# Fitting a nanobody to an ArsR family protein

An aspartate on a helix marks this site, accepting hydrogen bonds from both the backbone and a side chain of the nanobody's CDR2 loop. It belongs to the target, a regulatory ArsR family protein from Halanaerobium.

Target sequence: MKKLLNFLKCIADENRLKILKLLLDSQFCVCQLQELLDKSQSSVSQHLSYFKQLNLLNEDKSGKLIYYSIDRSVYDSFLANLISLKASSLSELELEDLENKINNLDTAAEIRTENKERGCC

Starting nanobody: EVQLVESGGGLVQPGGSLRLSCTTSTSINIFYKMGWYRQAPGKQRELVASILVSGNTKYADSMKGRFTISRDNARNTVFLEMNNLTTEDTAVYYCNAERVSFNGGEYDYWGQGTQVTVSS

Here is the predicted structure of the unmutated complex.
Amino acid sequence: MKKLLNFLKCIADENRLKILKLLLDSQFCVCQLQELLDKSQSSVSQHLSYFKQLNLLNEDKSGKLIYYSIDRSVYDSFLANLISLKASSLSELELEDLENKINNLDTAAEIRTENKERGCC
Amino acid sequence: EVQLVESGGGLVQPGGSLRLSCTTSTSINIFYKMGWYRQAPGKQRELVASILVSGNTKYADSMKGRFTISRDNARNTVFLEMNNLTTEDTAVYYCNAERVSFNGGEYDYWGQGTQVTVSS
């Protein structure tokens, strides 16, 4: 759960979404990203640090420059987890505690048939 | 419980073709990567081809465009189409699936394998 949350927090930023798209399609160095985003080097470097913490970046040295791209296997691991929210049961997602709580709601609802004003949203 | 079931192996003459199938017991989309590996007698297991949930493919250099990996999400199946087979392709072929769970657990699943024999 923590790794998926950190990925979602990383891409929950307009500039980092732009960086993600650019680095999925091609590779760029920091100076190219600065120009494309109209941002300072420190701003771009800070944004890239979020991707680095997630191991999302491949680095390719070409002369004295480092070109960044997205590691497609790491990216796809996050994509598969998002798809799994619908494609998998709670137990398959290691959320058995929630599954047990849902089962207890059904039992409690049967006991509480006399309480029809249960104001859940 | 995740189960991978391979089929489509068998005996084929050199130059022939086979299509391997691997069907998953769960939605195929929970696996970020699926692939085919093979192991000939006395050799180490080696990657043949892999495919990401996004559709990106990767092939071992020795396959040289003779093999094609694909997936059918509706049938929860990954295919390996093998063309221009030679005796060097004789091996047990294993389906593999890789998943990272919500809690960060890394899971690696293997099928039982299907024999491919290329012989005159």

All structures and binding outcomes here are computed, and none is measured. Numbering runs sequentially along each chain and follows no antibody scheme.

That aspartate is target Asp76. The binder's CDR1 lies along the same helix, while CDR3 reaches target Met1 and the stretch around Leu93. Each mutant is made from, and compared with, the best design so far, called the template.

## F102L and Y107L

In CDR3, binder Phe102 shares a backbone hydrogen bond with target Met1 and nestles among Met1, Leu4, Asn81, Leu85 and Leu93. Binder Tyr107 only grazes target Glu94. What happens when both become leucine?

Result: The mutant is predicted to bind far more weakly, and no reliable pose emerges. Leucine may fill the largely hydrophobic pocket less well than a ring, but this pair alone cannot assign the blame.

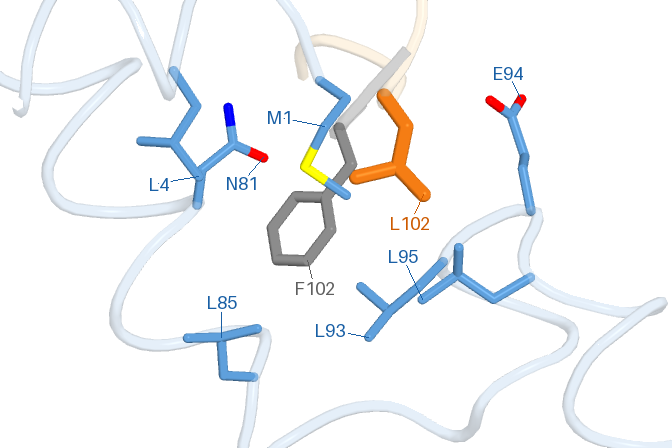
F102L laid onto the template's pose, with the old side chain gray, the new one orange, and target Met1, Leu4, Asn81, Leu85 and Leu93 blue. The close-ups each come from a single predicted structure, whose polar contacts are dashed; only those that persist from model to model count as bonds in the text.

## K33L and F102Y

Lys33 in CDR1 brushes target Ser73. What if it becomes leucine while binder Phe102, between target Met1 and Leu93, gains a hydroxyl?

Result: Predicted affinity is about unchanged, and the template stays. Leu33 makes no lasting contact. Tyr102 keeps the backbone bond to Met1 and hydrogen-bonds to target Ser88 and the Asn81 backbone, but loses its packing against Leu4 and Leu85. Contacts gained elsewhere in CDR1 and CDR2 bring no net benefit.

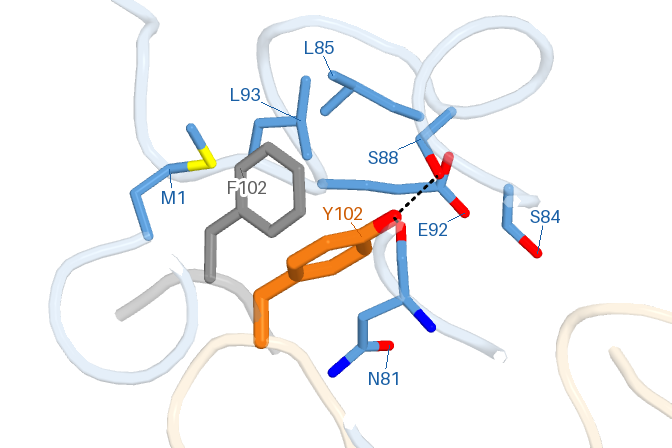
F102Y with target Met1, Asn81, Leu85, Ser88 and Leu93.

## Y107L

Binder Tyr107 sits at the rim, just within reach of target Glu94. How does leucine fare here on its own?

Result: The mutant is predicted to bind worse, and its placement is uncertain. So faint a contact does not explain the loss. The drop is smaller than with F102L included, suggesting that F102L does harm of its own.

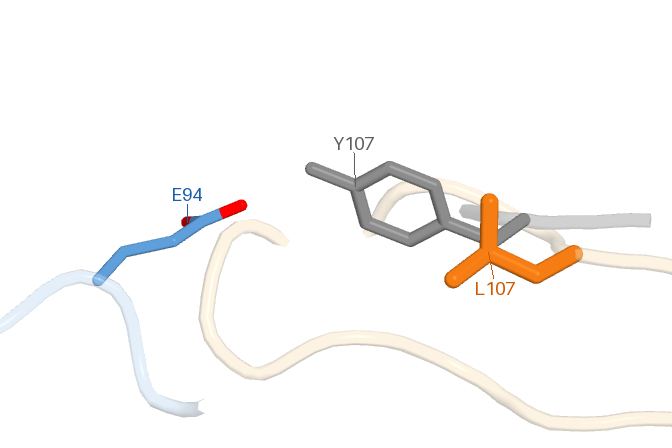
Y107L with target Glu94.

## Y107K

What if binder Tyr107, near the negatively charged target Glu94, becomes a positive lysine?

Result: Predicted affinity falls. There is no dependable pose to show a salt bridge. Any attraction to Glu94 apparently fails to replace what tyrosine supplies.

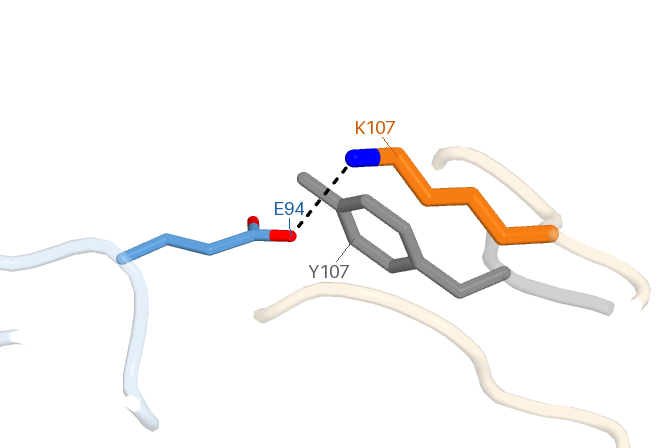
Y107K with target Glu94.

## I30T

Ile30 in CDR1 makes only glancing contact with target Ala80, Ser84 and Ser88. What does a smaller, more polar threonine do?

Result: The mutant is about level with the template by the score and is not kept. Thr30 rests against Ser84. Isoleucine seems to contribute little that threonine cannot.

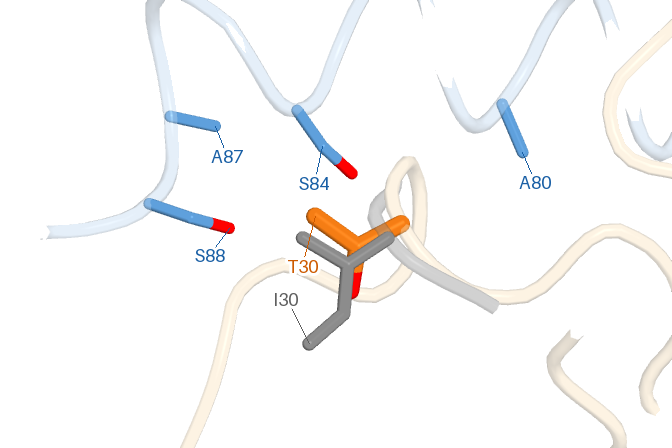
I30T with target Ala80, Ser84, Ala87 and Ser88.

## L52V and S101E

Leu52 in CDR2 lies against target Arg72 and Asp76, and Ser101 in CDR3 skims target Asn81 and Glu94. What follows when they become valine and glutamate?

Result: Predicted affinity falls sharply, leaving no trustworthy pose. Valine may be too short to reach the helix, and glutamate may repel Glu94, though the two effects are not separated.

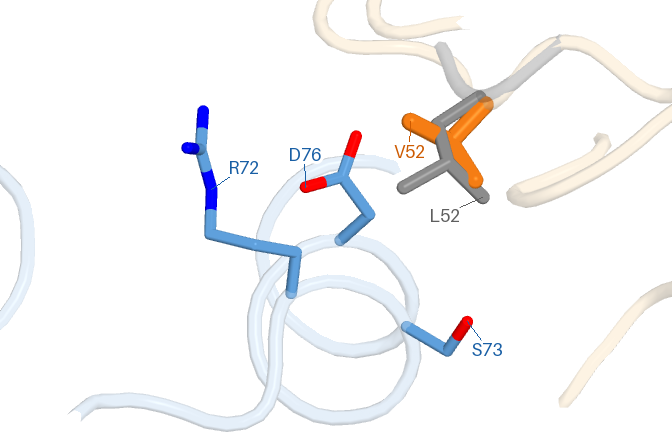
L52V laid onto the template's pose, with target Arg72, Ser73 and Asp76.

## L52K and F102S

Binder Leu52 leans on target Arg72 and Asp76, while binder Phe102 occupies the pocket beside target Met1. How do lysine and serine serve in their places?

Result: This mutant is predicted to bind far worse and cannot be placed with confidence. Lysine would bring positive charge near Arg72, and serine would leave the pocket mostly empty. Either could be responsible.

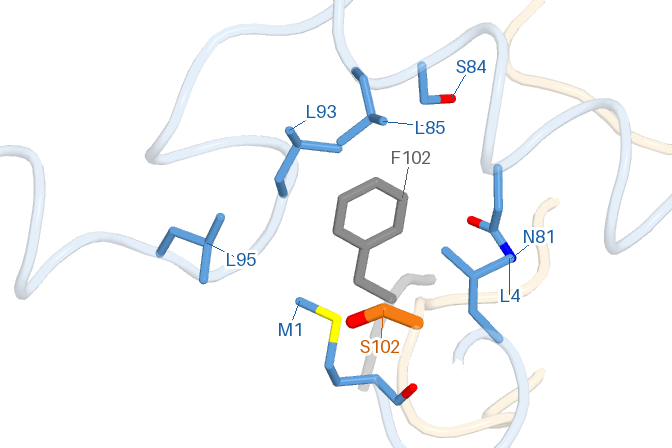
F102S laid onto the template's pose, with target Met1, Leu4, Asn81, Leu85 and Leu93.

## Y107T

Threonine offers a hydroxyl without a ring. What happens when it replaces binder Tyr107, on the fringe of target Glu94?

Result: The mutation is expected to hurt. Thr107 has no persistent contact with the target. Since leucine and lysine also lose ground, the ring may matter, perhaps by supporting the shape of CDR3.

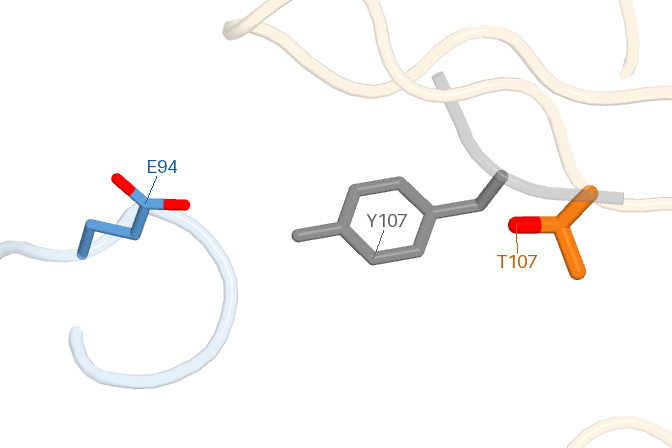
Y107T with target Glu94.

## N29K and F102Y

Asn29 in CDR1 rests on target Ile83, and binder Phe102 sits among target Met1, Asn81 and nearby leucines. What comes of changing them to lysine and tyrosine?

Result: The mutant is predicted to bind about as well as the template, which stays. Lys29 still meets Ile83. Tyr102 remains in the pocket and adds hydrogen bonds to target Ser84, Ser88 and the Asn81 backbone. These may only repay the cost of taking the hydroxyl out of water, which would fit both F102Y mutants.

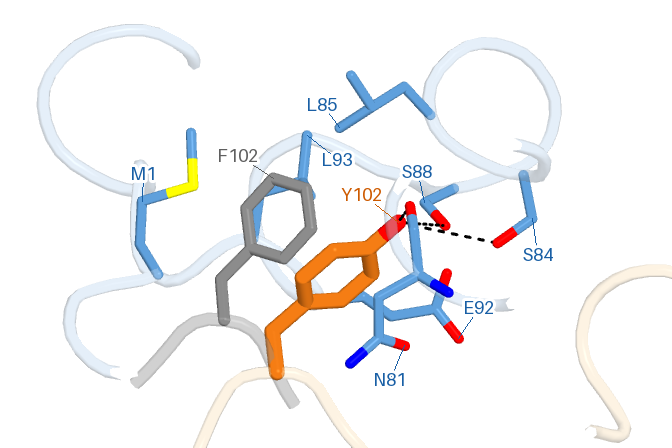
F102Y with target Met1, Asn81, Ser84, Leu85 and Ser88.

## V100L

Val100 in CDR3 sits against target Ser77. What is the effect of a longer leucine?

Result: The mutant is inferior by the score, with no settled pose. The space against the helix may suit only a compact side chain.

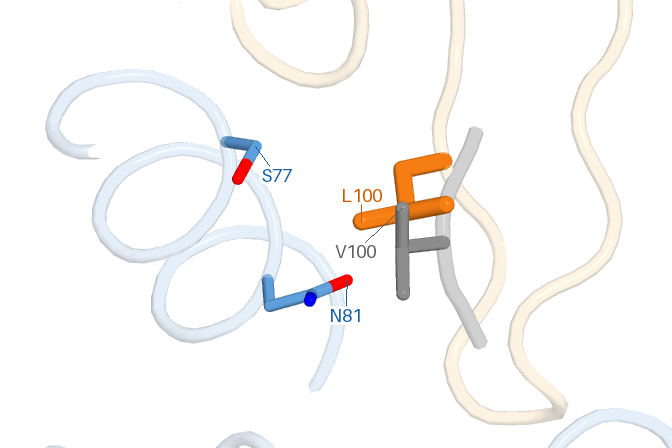
V100L with target Ser77 and Asn81.

## S101D

Binder Ser101 lightly touches target Asn81 and Glu94. What if it alone changes, to aspartate?

Result: The mutation is expected to hurt badly, and the binding arrangement becomes uncertain. Repulsion from Glu94 is a plausible cause, consistent with the large loss in the mutant carrying S101E.

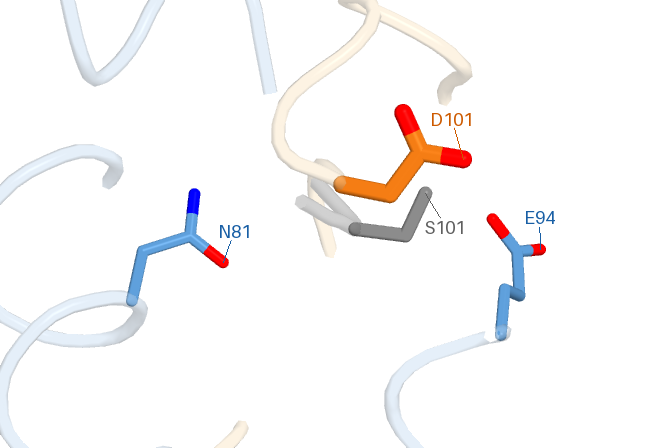
S101D laid onto the template's pose, with target Asn81 and Glu94.

## I30L and N56D

Binder Ile30 hardly reaches target Ala80, Ser84 and Ser88, and Asn56 in CDR2 just brushes target Arg72. How do leucine and aspartate compare?

Result: The mutant is predicted to bind more tightly and becomes the template. Asp56 forms a salt bridge with Arg72, and Leu30 settles against target Glu92. Binder Asn29 gains a backbone hydrogen bond to target Ser84 and contact with Ala87, while binder Val53 meets target Ala80. The charge pair is an appealing explanation, but neither mutation is tested alone.

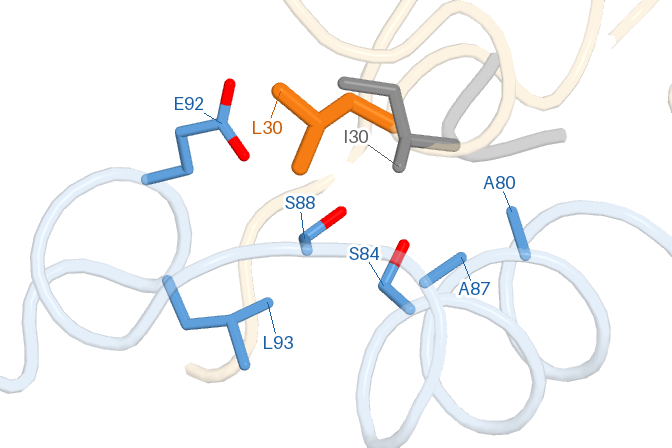
I30L with target Ala80, Ser84, Ser88 and Glu92.

## Y32I

Tyr32 in CDR1 stretches across target Ser73, Asp76 and Ser77. What happens with isoleucine there?

Result: Predicted affinity falls steeply, and no clear pose is found. A shorter, branched side chain probably cannot cover the helix as the flat ring does.

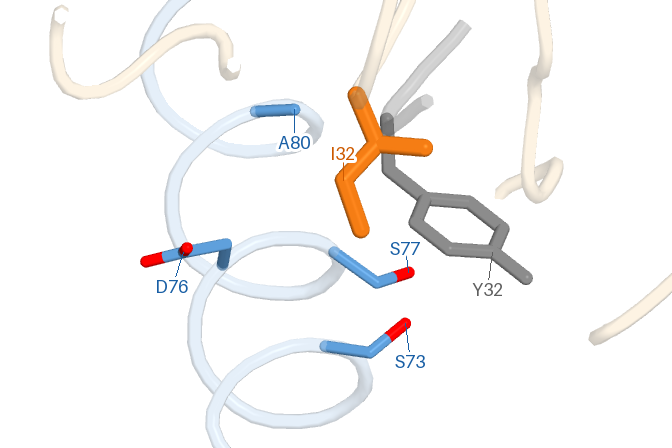
Y32I with target Ser73, Asp76, Ser77 and Ala80.

## G104D

Gly104 in CDR3 has only marginal contact with target Lys3. What does an aspartate side chain do here?

Result: The mutant is predicted to bind better, so G104D joins I30L and N56D in the template. Asp104 hydrogen-bonds to the backbone of target Met1, Lys2 and Lys3 and presses against Met1 and Lys3. Binder Asn103 also gains packing and a backbone hydrogen bond with target Glu94. The carboxylate probably caps the start of the target's first helix, where exposed backbone NH groups welcome negative charge.

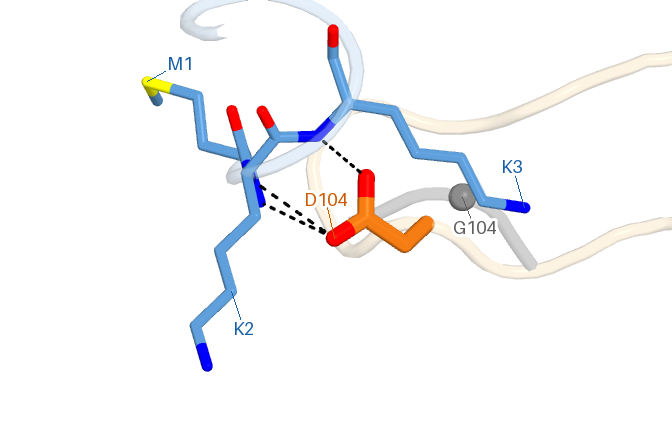
G104D with target Met1, Lys2 and Lys3.

## Y107F

What if binder Tyr107, still only grazing target Glu94, keeps its ring and loses its hydroxyl?

Result: Predicted affinity holds roughly steady, and the template keeps tyrosine. Phe107 touches Glu94 just as lightly. Although leucine, lysine and threonine are tested on an earlier template, the contrast suggests that the aromatic ring is what counts.

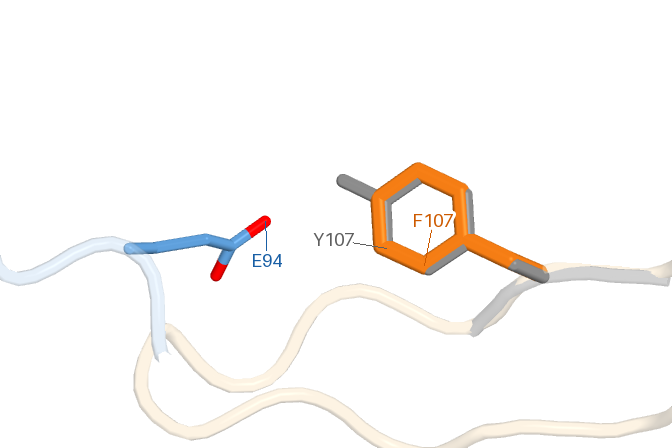
Y107F with target Glu94.

## N29S and N103Y

Binder Asn29 contacts target Ile83 and Ala87 and bonds through its backbone to Ser84. Binder Asn103 lies against target Glu94 and hydrogen-bonds to it. What changes with serine and tyrosine, respectively?

Result: The mutant is comparable by the score and is not carried forward. Ser29 keeps only the backbone bond, while binder Ser27 picks up target Ala87 and Ser88. Tyr103 packs against target Met1, Glu94 and Leu95 without the hydrogen bonds, and binder Asp104 lets go of Met1. Gains and losses appear to cancel.

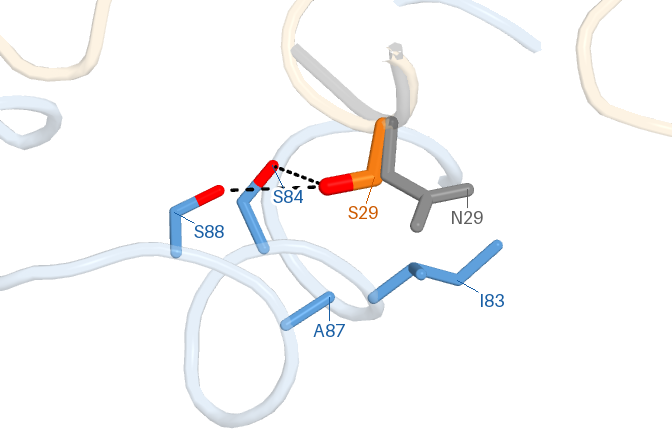
N29S with target Ile83, Ser84, Ala87 and Ser88.

## L30Y and S54D

Binder Leu30 rests on target Glu92, and Ser54 in CDR2 hydrogen-bonds to target Asp76 through both backbone and side chain. What if they become tyrosine and aspartate?

Result: The mutant is predicted to bind much more weakly. Asp54 keeps the backbone bond and forms a salt bridge with target Arg72, but sits close to the like-charged Asp76. Tyr30 adds a hydrogen bond to the Glu92 backbone, while binder Ser27 and Asn29 lose contacts. Repulsion is a likely cause, though the CDR1 changes may share the blame.

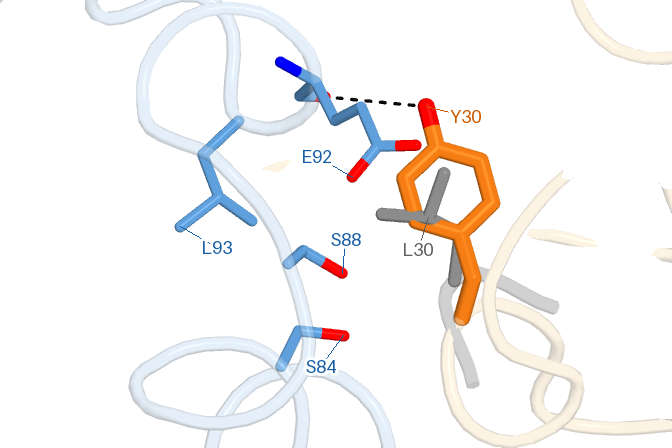
L30Y with target Ser84, Ser88, Glu92 and Leu93.

## The resulting design

The best design overall carries I30L, N56D and G104D. It is predicted to bind far more tightly than the starting nanobody, and its interface is modelled with confidence.

Final sequence: EVQLVESGGGLVQPGGSLRLSCTTSTSINLFYKMGWYRQAPGKQRELVASILVSGDTKYADSMKGRFTISRDNARNTVFLEMNNLTTEDTAVYYCNAERVSFNDGEYDYWGQGTQVTVSS

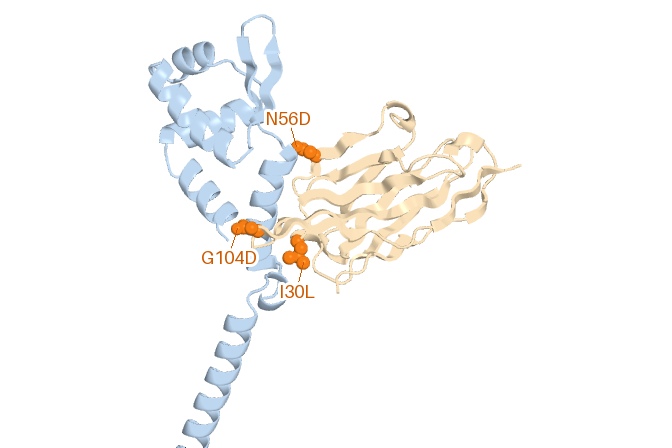
The whole complex, with the target pale blue, the binder pale orange, and the I30L, N56D and G104D side chains as orange spheres.

## What does this target want from a binder?

The predictions favor aromatic rings at binder position 102, in the pocket by target Met1, and at position 32, across the helix bearing Asp76. They also favor a ring at binder position 107, despite its scant contact. Along the helix, the preferred binder keeps Leu52, Val53 and a compact Val100 for packing, with Ser54 donating hydrogen bonds to Asp76. Binder positions 29, 30 and 103 appear to allow some variety.

Negative charge is favored where the target offers a partner: binder Asp104 at the start of the first helix and, in company with Leu30, Asp56 beside target Arg72. The predictions argue against acids at binder position 101, near target Glu94, and less conclusively at 54, next to target Asp76. They also discourage removing the rings or lengthening Val100, and they do not reward extra hydrogen bonds as a matter of course.